The starting design is a 119-residue nanobody set against a PD-(D/E)XK endonuclease-like domain-containing protein. Its structures and all shifts in binding described here come from a computational model, not from measurement.

Target sequence: MYIPPIVNKYTYVGYNRIEGGPQGRLYSTPSGNLPSVTTILSATSDNEGLKKWREAIGEEKANAITLEATTVGTFMHENLERRLVGDPDHHGGMPIRVLARSMADCIQENAWPKINEVWGQEVPLFYEGLWAGTTDLVGIHDGIPSIMDYKNSRKPKTWEYIENYRLQLAAYAIAHNAMFGTEIDRGVIFICVRKDPQNLQYQEFVIEGTDFEEAKQMWIERVEQFYAQRGDM

Starting nanobody: QWQLVESGGGLVQAGGSLRLSCTASGFTFSSVEMGWYRQTAGNEREWVAFILRSGNTVYADSVKGRFTISRDNAKNTVYLQMNSLKPEDTAVYYCATIDVSSGSWKRYWGQGTPVTVSS

Co-folded model of the target and the binder:
């Protein structure tokens, strides 16, 4: 299967994540501790549907489903990261690891052929004073500089249900452009849909043009909401 | 057409105070994010504080509790009140805006105002 080449166009310096603090996930950056993009999105989203879902099925079952999604997602990401550098993970017979390798196959088969080059993976990014985060890939997709992220989902997504993903990509692009002087105005979401683990499906969303400009504007409104709710940093 | 002009810098003893001002023209002041940065010789500019359109403020850890950013939209002015100054606060201080309306999220800079804190 095709593996996009790594081109070391920029130097990406890692930052330490700080989990579970009073302000949620933080990143230790040169300018101080910053909230993550996902923390900002979670704090400014309507969570009533999630709350009702958890109440309906019970906390034990909800936690198990969440843990499964998080675990298989982590394994899928690790598989793809290792494949990109020529060190594929062949571990183990456990069903969740077998599923994660199959999900990585799905992404590699469907998404990677359009990736012309990778500038970095697991790229730490921040916008001074406001937010930080880590994007899965930065590089050239379909001939165009892009921020790219892998997702897994139990069900197919619609444009409405990927709003937070669109804002997340916008936040990463804004940060990369500020840090490195780039002009990234495009994001791509690669989704492995695992509704049927024996028959994985792939969805791709390209966010560009007026859609990407809208995502950038919506992102600033979420940042404003977040700091208004928190009052102080 | 737009401009940012800083003032209020100077020489001050450690433990002292200064108030910086930045007057803006050429854009709708109430619709932009404003901030302060500082730069020492041979180093990149370092973020100090932001004040958002809503009036909410964010500070770098190194200045929390000592510096206060504020804005007066009627005067198109952002302020930085600097208290309990330390020698490591010595820098050229720059006012900045973030132009989100252009879609670029570029920061626009003033000329800077120097601050020297002697021990």
């Amino acid at each position: 299967m095709y593996i996009p080449p790594i081109v070391n166009k920029y130097t990406y310096v890692g930052y330490n994540r700080i989990e579970g603090g009073p302000q949620g996930r933080l990143y230790s950056t040169p300018s101080g501790n910053l909230p993550s993009v996902t923390t900002i999105l979670s704090a400014t989203s309507d969570n009533e549907g999630l709350k009702k879902w958890r109440e309906a099925i019970g906390e034990e079952k909800a936690n198990a489903i969440t843990l499964e999604a998080t675990t298989v997602g982590t394994f899928m990401h690790e598989n793809l990261e290792r494949r990109l550098v020529g060190d594929p993970d062949h571990h183990g017979g456990m069903p969740i690891r077998v599923l994660a390798r199959s999900m990585a196959d799905c992404i590699q088969e469907n998404a990677w052929p359009k990736i012309n080059e990778v500038w970095g993976q697991e790229v730490p990014l921040f916008y001074e004073g406001l937010w930080a985060g880590t994007t899965d890939l930065v590089g050239i997709h379909d001939g165009i500089p892009s921020i790219m992220d892998y997702k897994n989902s139990r069900k197919p997504k619609t444009w409405e249900y990927i709003e937070n993903y669109r804002l997340q990509l916008a936040a990463y692009a804004i940060a990369h452009n500020a840090m490195f002087g780039t002009e990234i105005d495009r994001g791509v979401i690669f989704i492995c849909v695992r509704k049927d683990p024996q028959n994985l499906q792939y969805q791709e969303f390209v966010i560009e043009g007026t859609d990407f400009e809208e995502a950038k504007q919506m992102w600033i409104e979420r940042v404003e909401q977040f700091y208004a709710q928190r009052g102080d940093m | 057409q737009w401009q940012l002009v800083e003032s209020g810098g100077g020489l001050v003893q450690a433990g002292g105070s200064l108030r910086l001002s930045c007057t803006a023209s050429g854009f709708t002041f109430s619709s932009v994010e404003m901030g302060w940065y500082r730069q020492t010789a041979g180093n990149e500019r370092e973020w100090v504080a932001f004040i958002l359109r809503s009036g909410n403020t964010v500070y770098a850890d190194s200045v929390k509790g000592r510096f206060t950013i504020s804005r007066d939209n009627a005067k198109n002015t952002v302020y930085l009140q600097m208290n309990s100054l330390k020698p490591e606060d010595t820098a050229v201080y720059y006012c900045a805006t973030i132009d989100v309306s252009s879609g670029s999220w570029k920061r626009y800079w003033g000329q800077g105002t120097p601050v020297t804190v002697s021990s």

Residues are numbered sequentially, not by an antibody scheme. The nanobody's CDR2 lies across the target's Gly129 and Leu130 and a helix bearing Glu224 and Tyr227. In CDR3, Trp105 rests among target side chains that include Ile174 and Ile220. The target's Glu128 pairs with the nanobody's Arg107 and also meets framework Trp47.

The first variant combines V100L and G103D in CDR3 and is predicted to bind worse. In the parent sequence, the best design so far, Val100 and Gly103 make backbone hydrogen bonds to the target's Gln217 and Lys216, respectively. The variant has no reliable pose. Larger side chains may disturb this close approach, but neither change can be blamed alone.

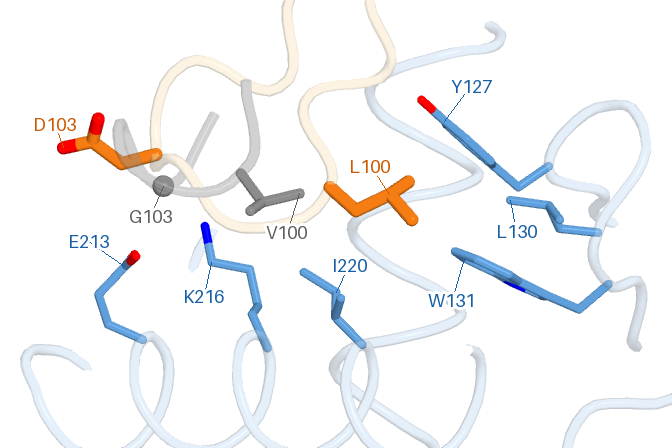
V100L and G103D near target Lys216 and Ile220, with old side chains in gray, new ones in orange and target residues in blue. Each close-up shows one of several predicted models, with close polar atoms joined by dashes; the text counts only contacts that most of the models share.

F50K, in CDR2, is predicted to boost binding. Phe50 lies against the target's Gly129 and Leu130. Lys50 keeps the Leu130 contact, and the nanobody's Leu52 now reaches that leucine too. Lysine offers a greasy stem with a charged tip, which may suit a hydrophobic spot near the target's acidic Glu128. F50K joins the parent sequence.

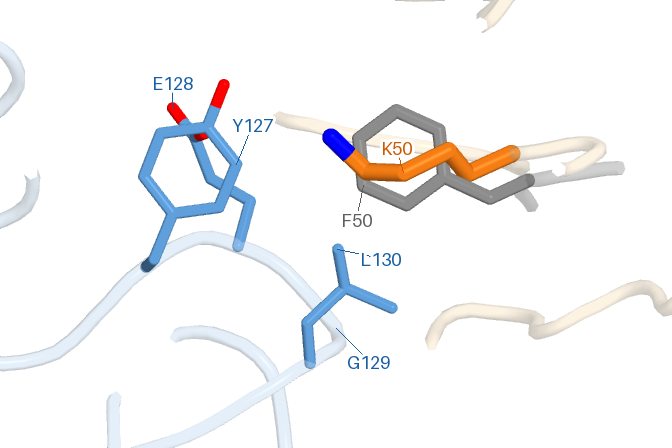
F50K beside target Tyr127, Glu128, Gly129 and Leu130.

With V58T, also in CDR2, the nanobody is far less likely to bind, by the model. Val58 sits against the target's Gly129, Leu130 and Tyr227, whereas the variant cannot be placed with confidence. Threonine has nearly valine's shape but trades a methyl for a hydroxyl, suggesting that polarity is costly on this patch.

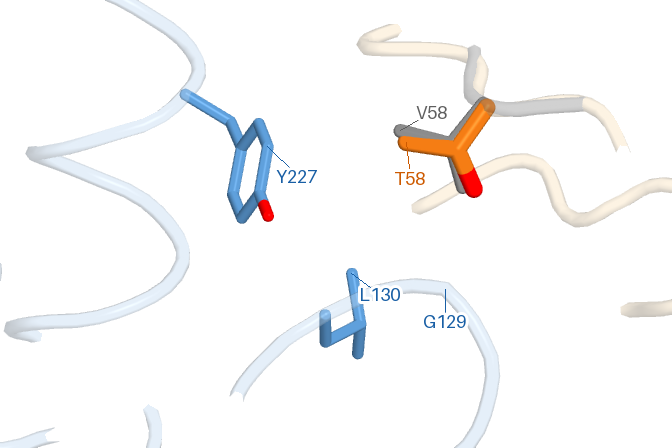
V58T laid onto the parent's pose, near target Gly129, Leu130 and Tyr227.

R107I, in CDR3, is predicted to destabilize the complex greatly. Arg107 forms a salt bridge with the target's Glu128, which uncharged isoleucine cannot do. No dependable pose emerges, so the lost charge pair is a plausible cause rather than a demonstrated one.

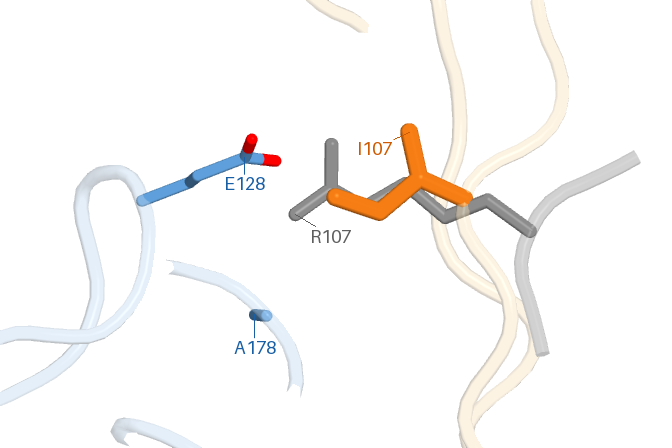
R107I with target Glu128 and Ala178.

W105R underperforms badly in silico. The nanobody's Trp105 contacts the target's Tyr127, Ile174, Lys216 and Ile220, and the variant's placement is uncertain. Arginine would bring a positive charge into largely hydrophobic surroundings, next to a lysine, which probably makes it a poor match.

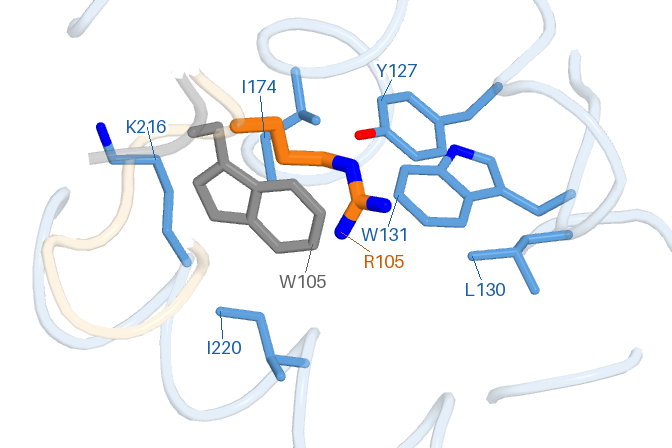
W105R overlaid on the parent's pose, among target Tyr127, Ile174, Lys216 and Ile220.

Pairing the reversion K50F with G103S is predicted to diminish binding sharply. In the parent, Lys50 touches the target's Leu130 and Gly103 makes a backbone hydrogen bond to its Lys216. The variant gives no trustworthy contacts to compare. It undoes an earlier gain, and serine may also restrict a loop shape that glycine allows.

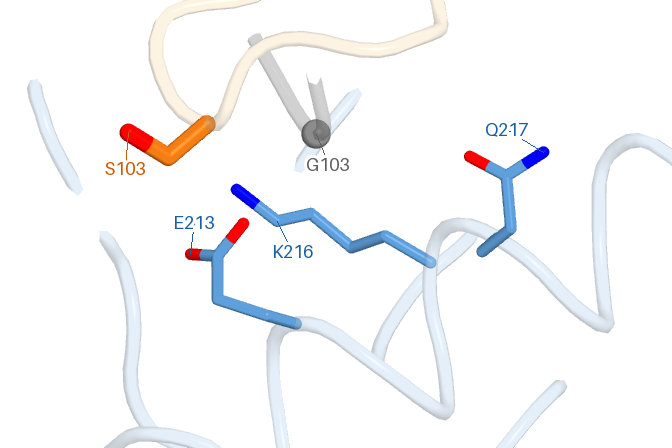
G103S near target Glu213, Lys216 and Gln217.

A variant carrying I98R and G103S, both in CDR3, is predicted to bind far worse. Ile98 leans on the target's Tyr127, and arginine would put a charge at that contact. Again the pose is unresolved. G103S appears in both this variant and the previous one, which casts suspicion on it without isolating it.

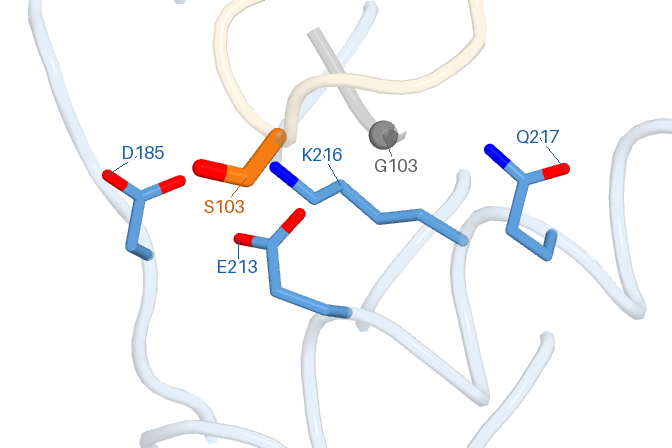
G103S laid onto the parent's pose, near target Glu213, Lys216 and Gln217.

N56G in CDR2 together with W105F in CDR3 is predicted to stabilize the complex greatly. Asn56 touches the target's Tyr227, while Gly56 has no lasting contact. Phe105 keeps the target's Ile174 and Ile220 but gives up Tyr127 and Lys216. The nanobody's Arg53 now lies against the target's Glu224, although its backbone hydrogen bond to that residue disappears, as do the bonds from neighboring Ser54.

These contacts, mostly losses, do not readily explain the gain. The smaller ring may fit the isoleucines better, or glycine may let CDR2 relax. Both changes enter the parent sequence, and the credit cannot be divided.

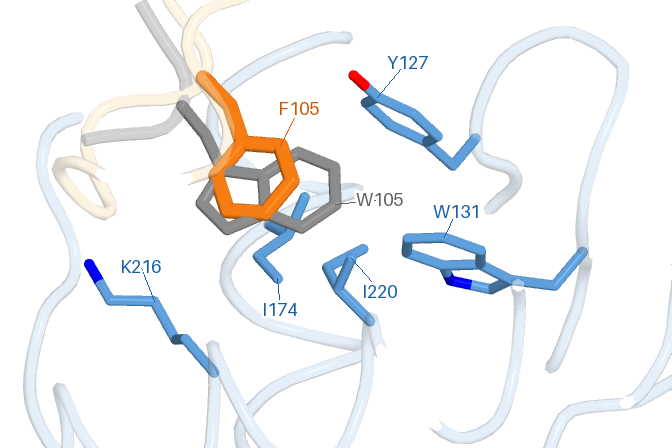
W105F among target Tyr127, Trp131, Ile174, Lys216 and Ile220.

On this new parent, K50F alone underperforms by a wide margin in silico. Lys50 here donates a hydrogen bond to the backbone of the target's Glu128 while touching Leu130. Phe50 contacts Gly129 and Leu130 but cannot make that bond. The nanobody's Leu52 and Val58 both lose Leu130, and Val58 loses Gly129 too. Its Ser54 regains hydrogen bonds to target Glu224 and its Ile98 meets target Tyr127, apparently without compensating. The ring seems to cost both a polar anchor and its neighbors' fit, and Lys50 stays.

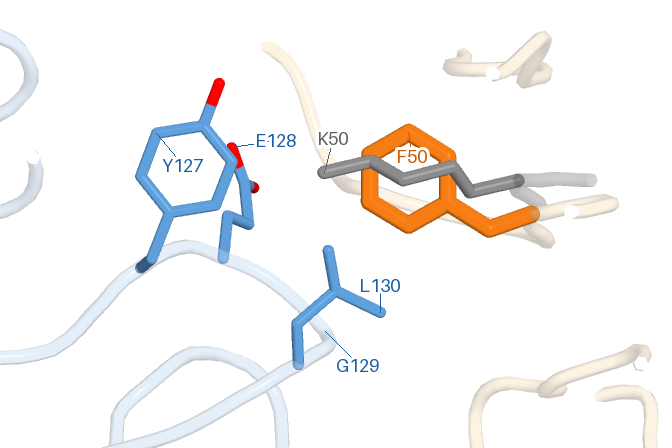
K50F beside target Glu128, Gly129 and Leu130.

Changing CDR2 with L52W and V58N leaves the nanobody much less likely to bind, by the model. Leu52 and Val58 both rest on the target's Leu130 and Tyr227, and the variant finds no convincing pose. Tryptophan may crowd this shared patch, asparagine may be too polar for it, or both.

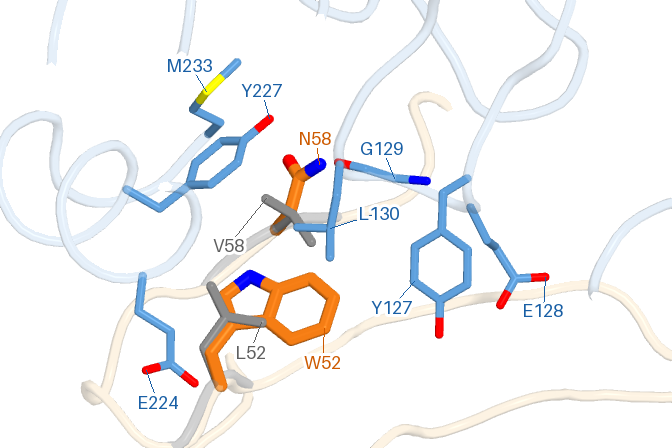
L52W and V58N overlaid on the parent's pose, near target Leu130, Glu224 and Tyr227.

V58F with V100T is predicted to bind much worse. Phe58 retains the target's Leu130 and Tyr227 but loses Gly129. Thr100 only grazes the target's Gln217, to which Val100 makes a backbone hydrogen bond. Some contacts appear elsewhere, yet the nanobody's Leu52 comes off target Tyr227 and its Arg53 no longer lies against target Glu224. A bulky ring might shift CDR2, though the lost CDR3 bond could matter as much.

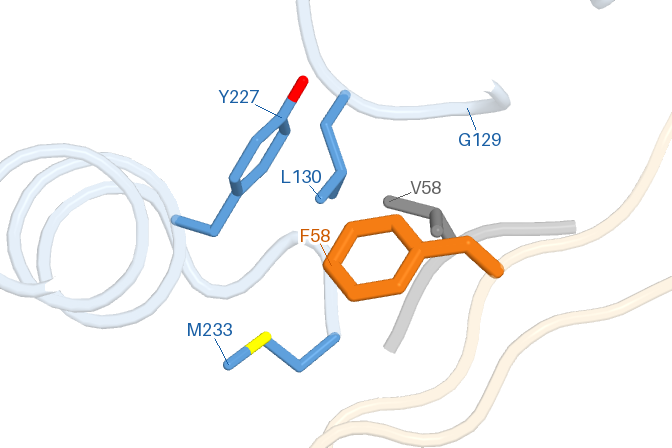
V58F near target Gly129, Leu130, Tyr227 and Met233.

Together, K50V and R53H are predicted to destabilize the complex severely. Valine cannot reproduce Lys50's hydrogen bond to the target's Glu128 backbone. Histidine, shorter than arginine and mostly neutral, is a poor substitute in Arg53's salt bridge with target Glu224. With no reliable pose, either loss remains a possible cause.

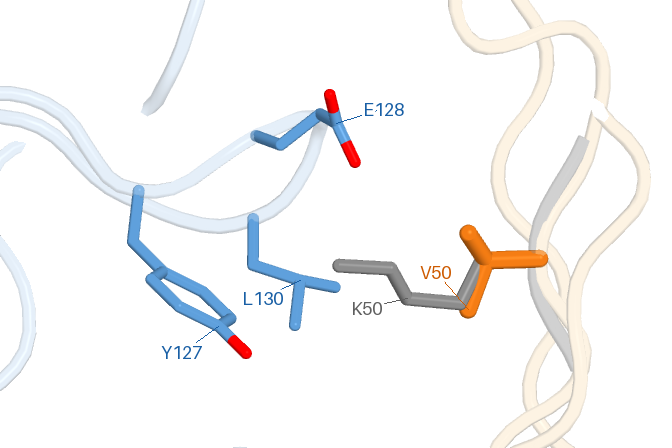
K50V laid onto the parent's pose, beside target Tyr127, Glu128 and Leu130.

V58T, now tried in the parent carrying Gly56 and Phe105, is predicted to diminish binding strongly. This time contacts can be compared. Thr58 keeps the target's Gly129 and Tyr227 and adds a hydrogen bond to the Gly129 backbone, but loses Leu130. The nanobody's Arg53 and Ser54 regain hydrogen bonds to target Glu224, while its Ser101 loses one to target Gln217. The likely lesson is that added hydrogen bonds need not repay the loss of a snug hydrophobic contact.

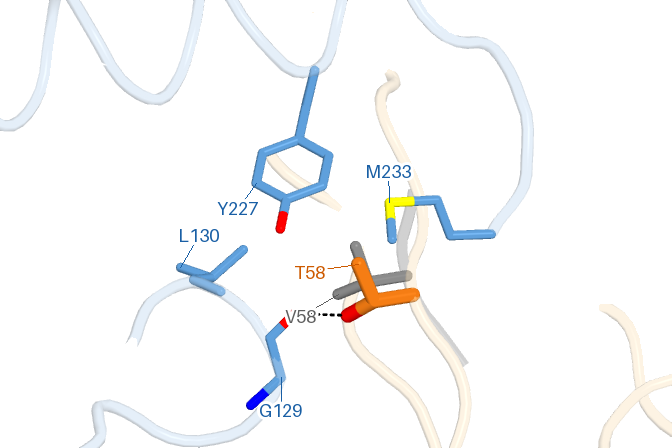
V58T with target Gly129, Leu130, Tyr227 and Met233.

M34A, in CDR1, outperforms the parent sequence in silico. Neither methionine nor alanine makes a persistent contact with the target, so the interface does not explain the result. An indirect effect on the nanobody's own packing is possible. The change is kept.

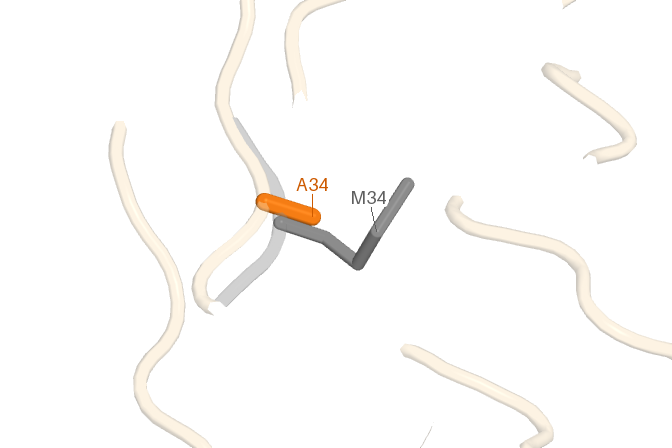
M34A, with no target residue close enough to be drawn.

The best design overall carries M34A, F50K, N56G and W105F. It is predicted to bind far better than the starting nanobody, with moderate confidence in its modelled interface.

Final nanobody: QWQLVESGGGLVQAGGSLRLSCTASGFTFSSVEAGWYRQTAGNEREWVAKILRSGGTVYADSVKGRFTISRDNAKNTVYLQMNSLKPEDTAVYYCATIDVSSGSFKRYWGQGTPVTVSS

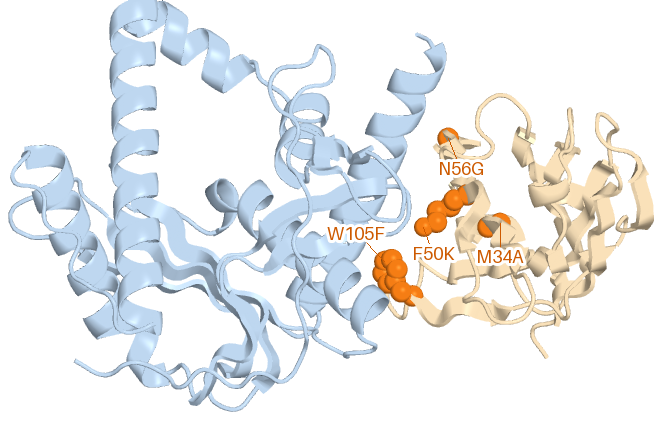
The whole final complex, with the target in pale blue, the nanobody in pale orange and side chains that differ from the start as orange spheres.

For this target, the predictions favor a binder that meets the acidic residues with positive charges and hydrogen-bond donors. Arg107 pairs with the target's Glu128, Lys50 bonds to that residue's backbone, and framework Tyr37 and Trp47 lie against it, while Arg53 pairs with target Glu224. The target's Leu130 and Tyr227 are best served by modest aliphatic side chains, Leu52 and Val58. Its Ile174 and Ile220 suit an aromatic ring at binder position 105, with phenylalanine favored when accompanied by Gly56. Val100 and Gly103 hold the CDR3 backbone against the target's Gln217 and Lys216, and away from the interface alanine is preferred to methionine at binder position 34.

On the binder, the predictions argue against threonine at 58, arginine at 105, phenylalanine at 50 and isoleucine in place of Arg107. Extra bulk at 52, 58 or 103 and replacements for Arg53 or Val100 also look unfavorable, though that evidence comes only from paired changes.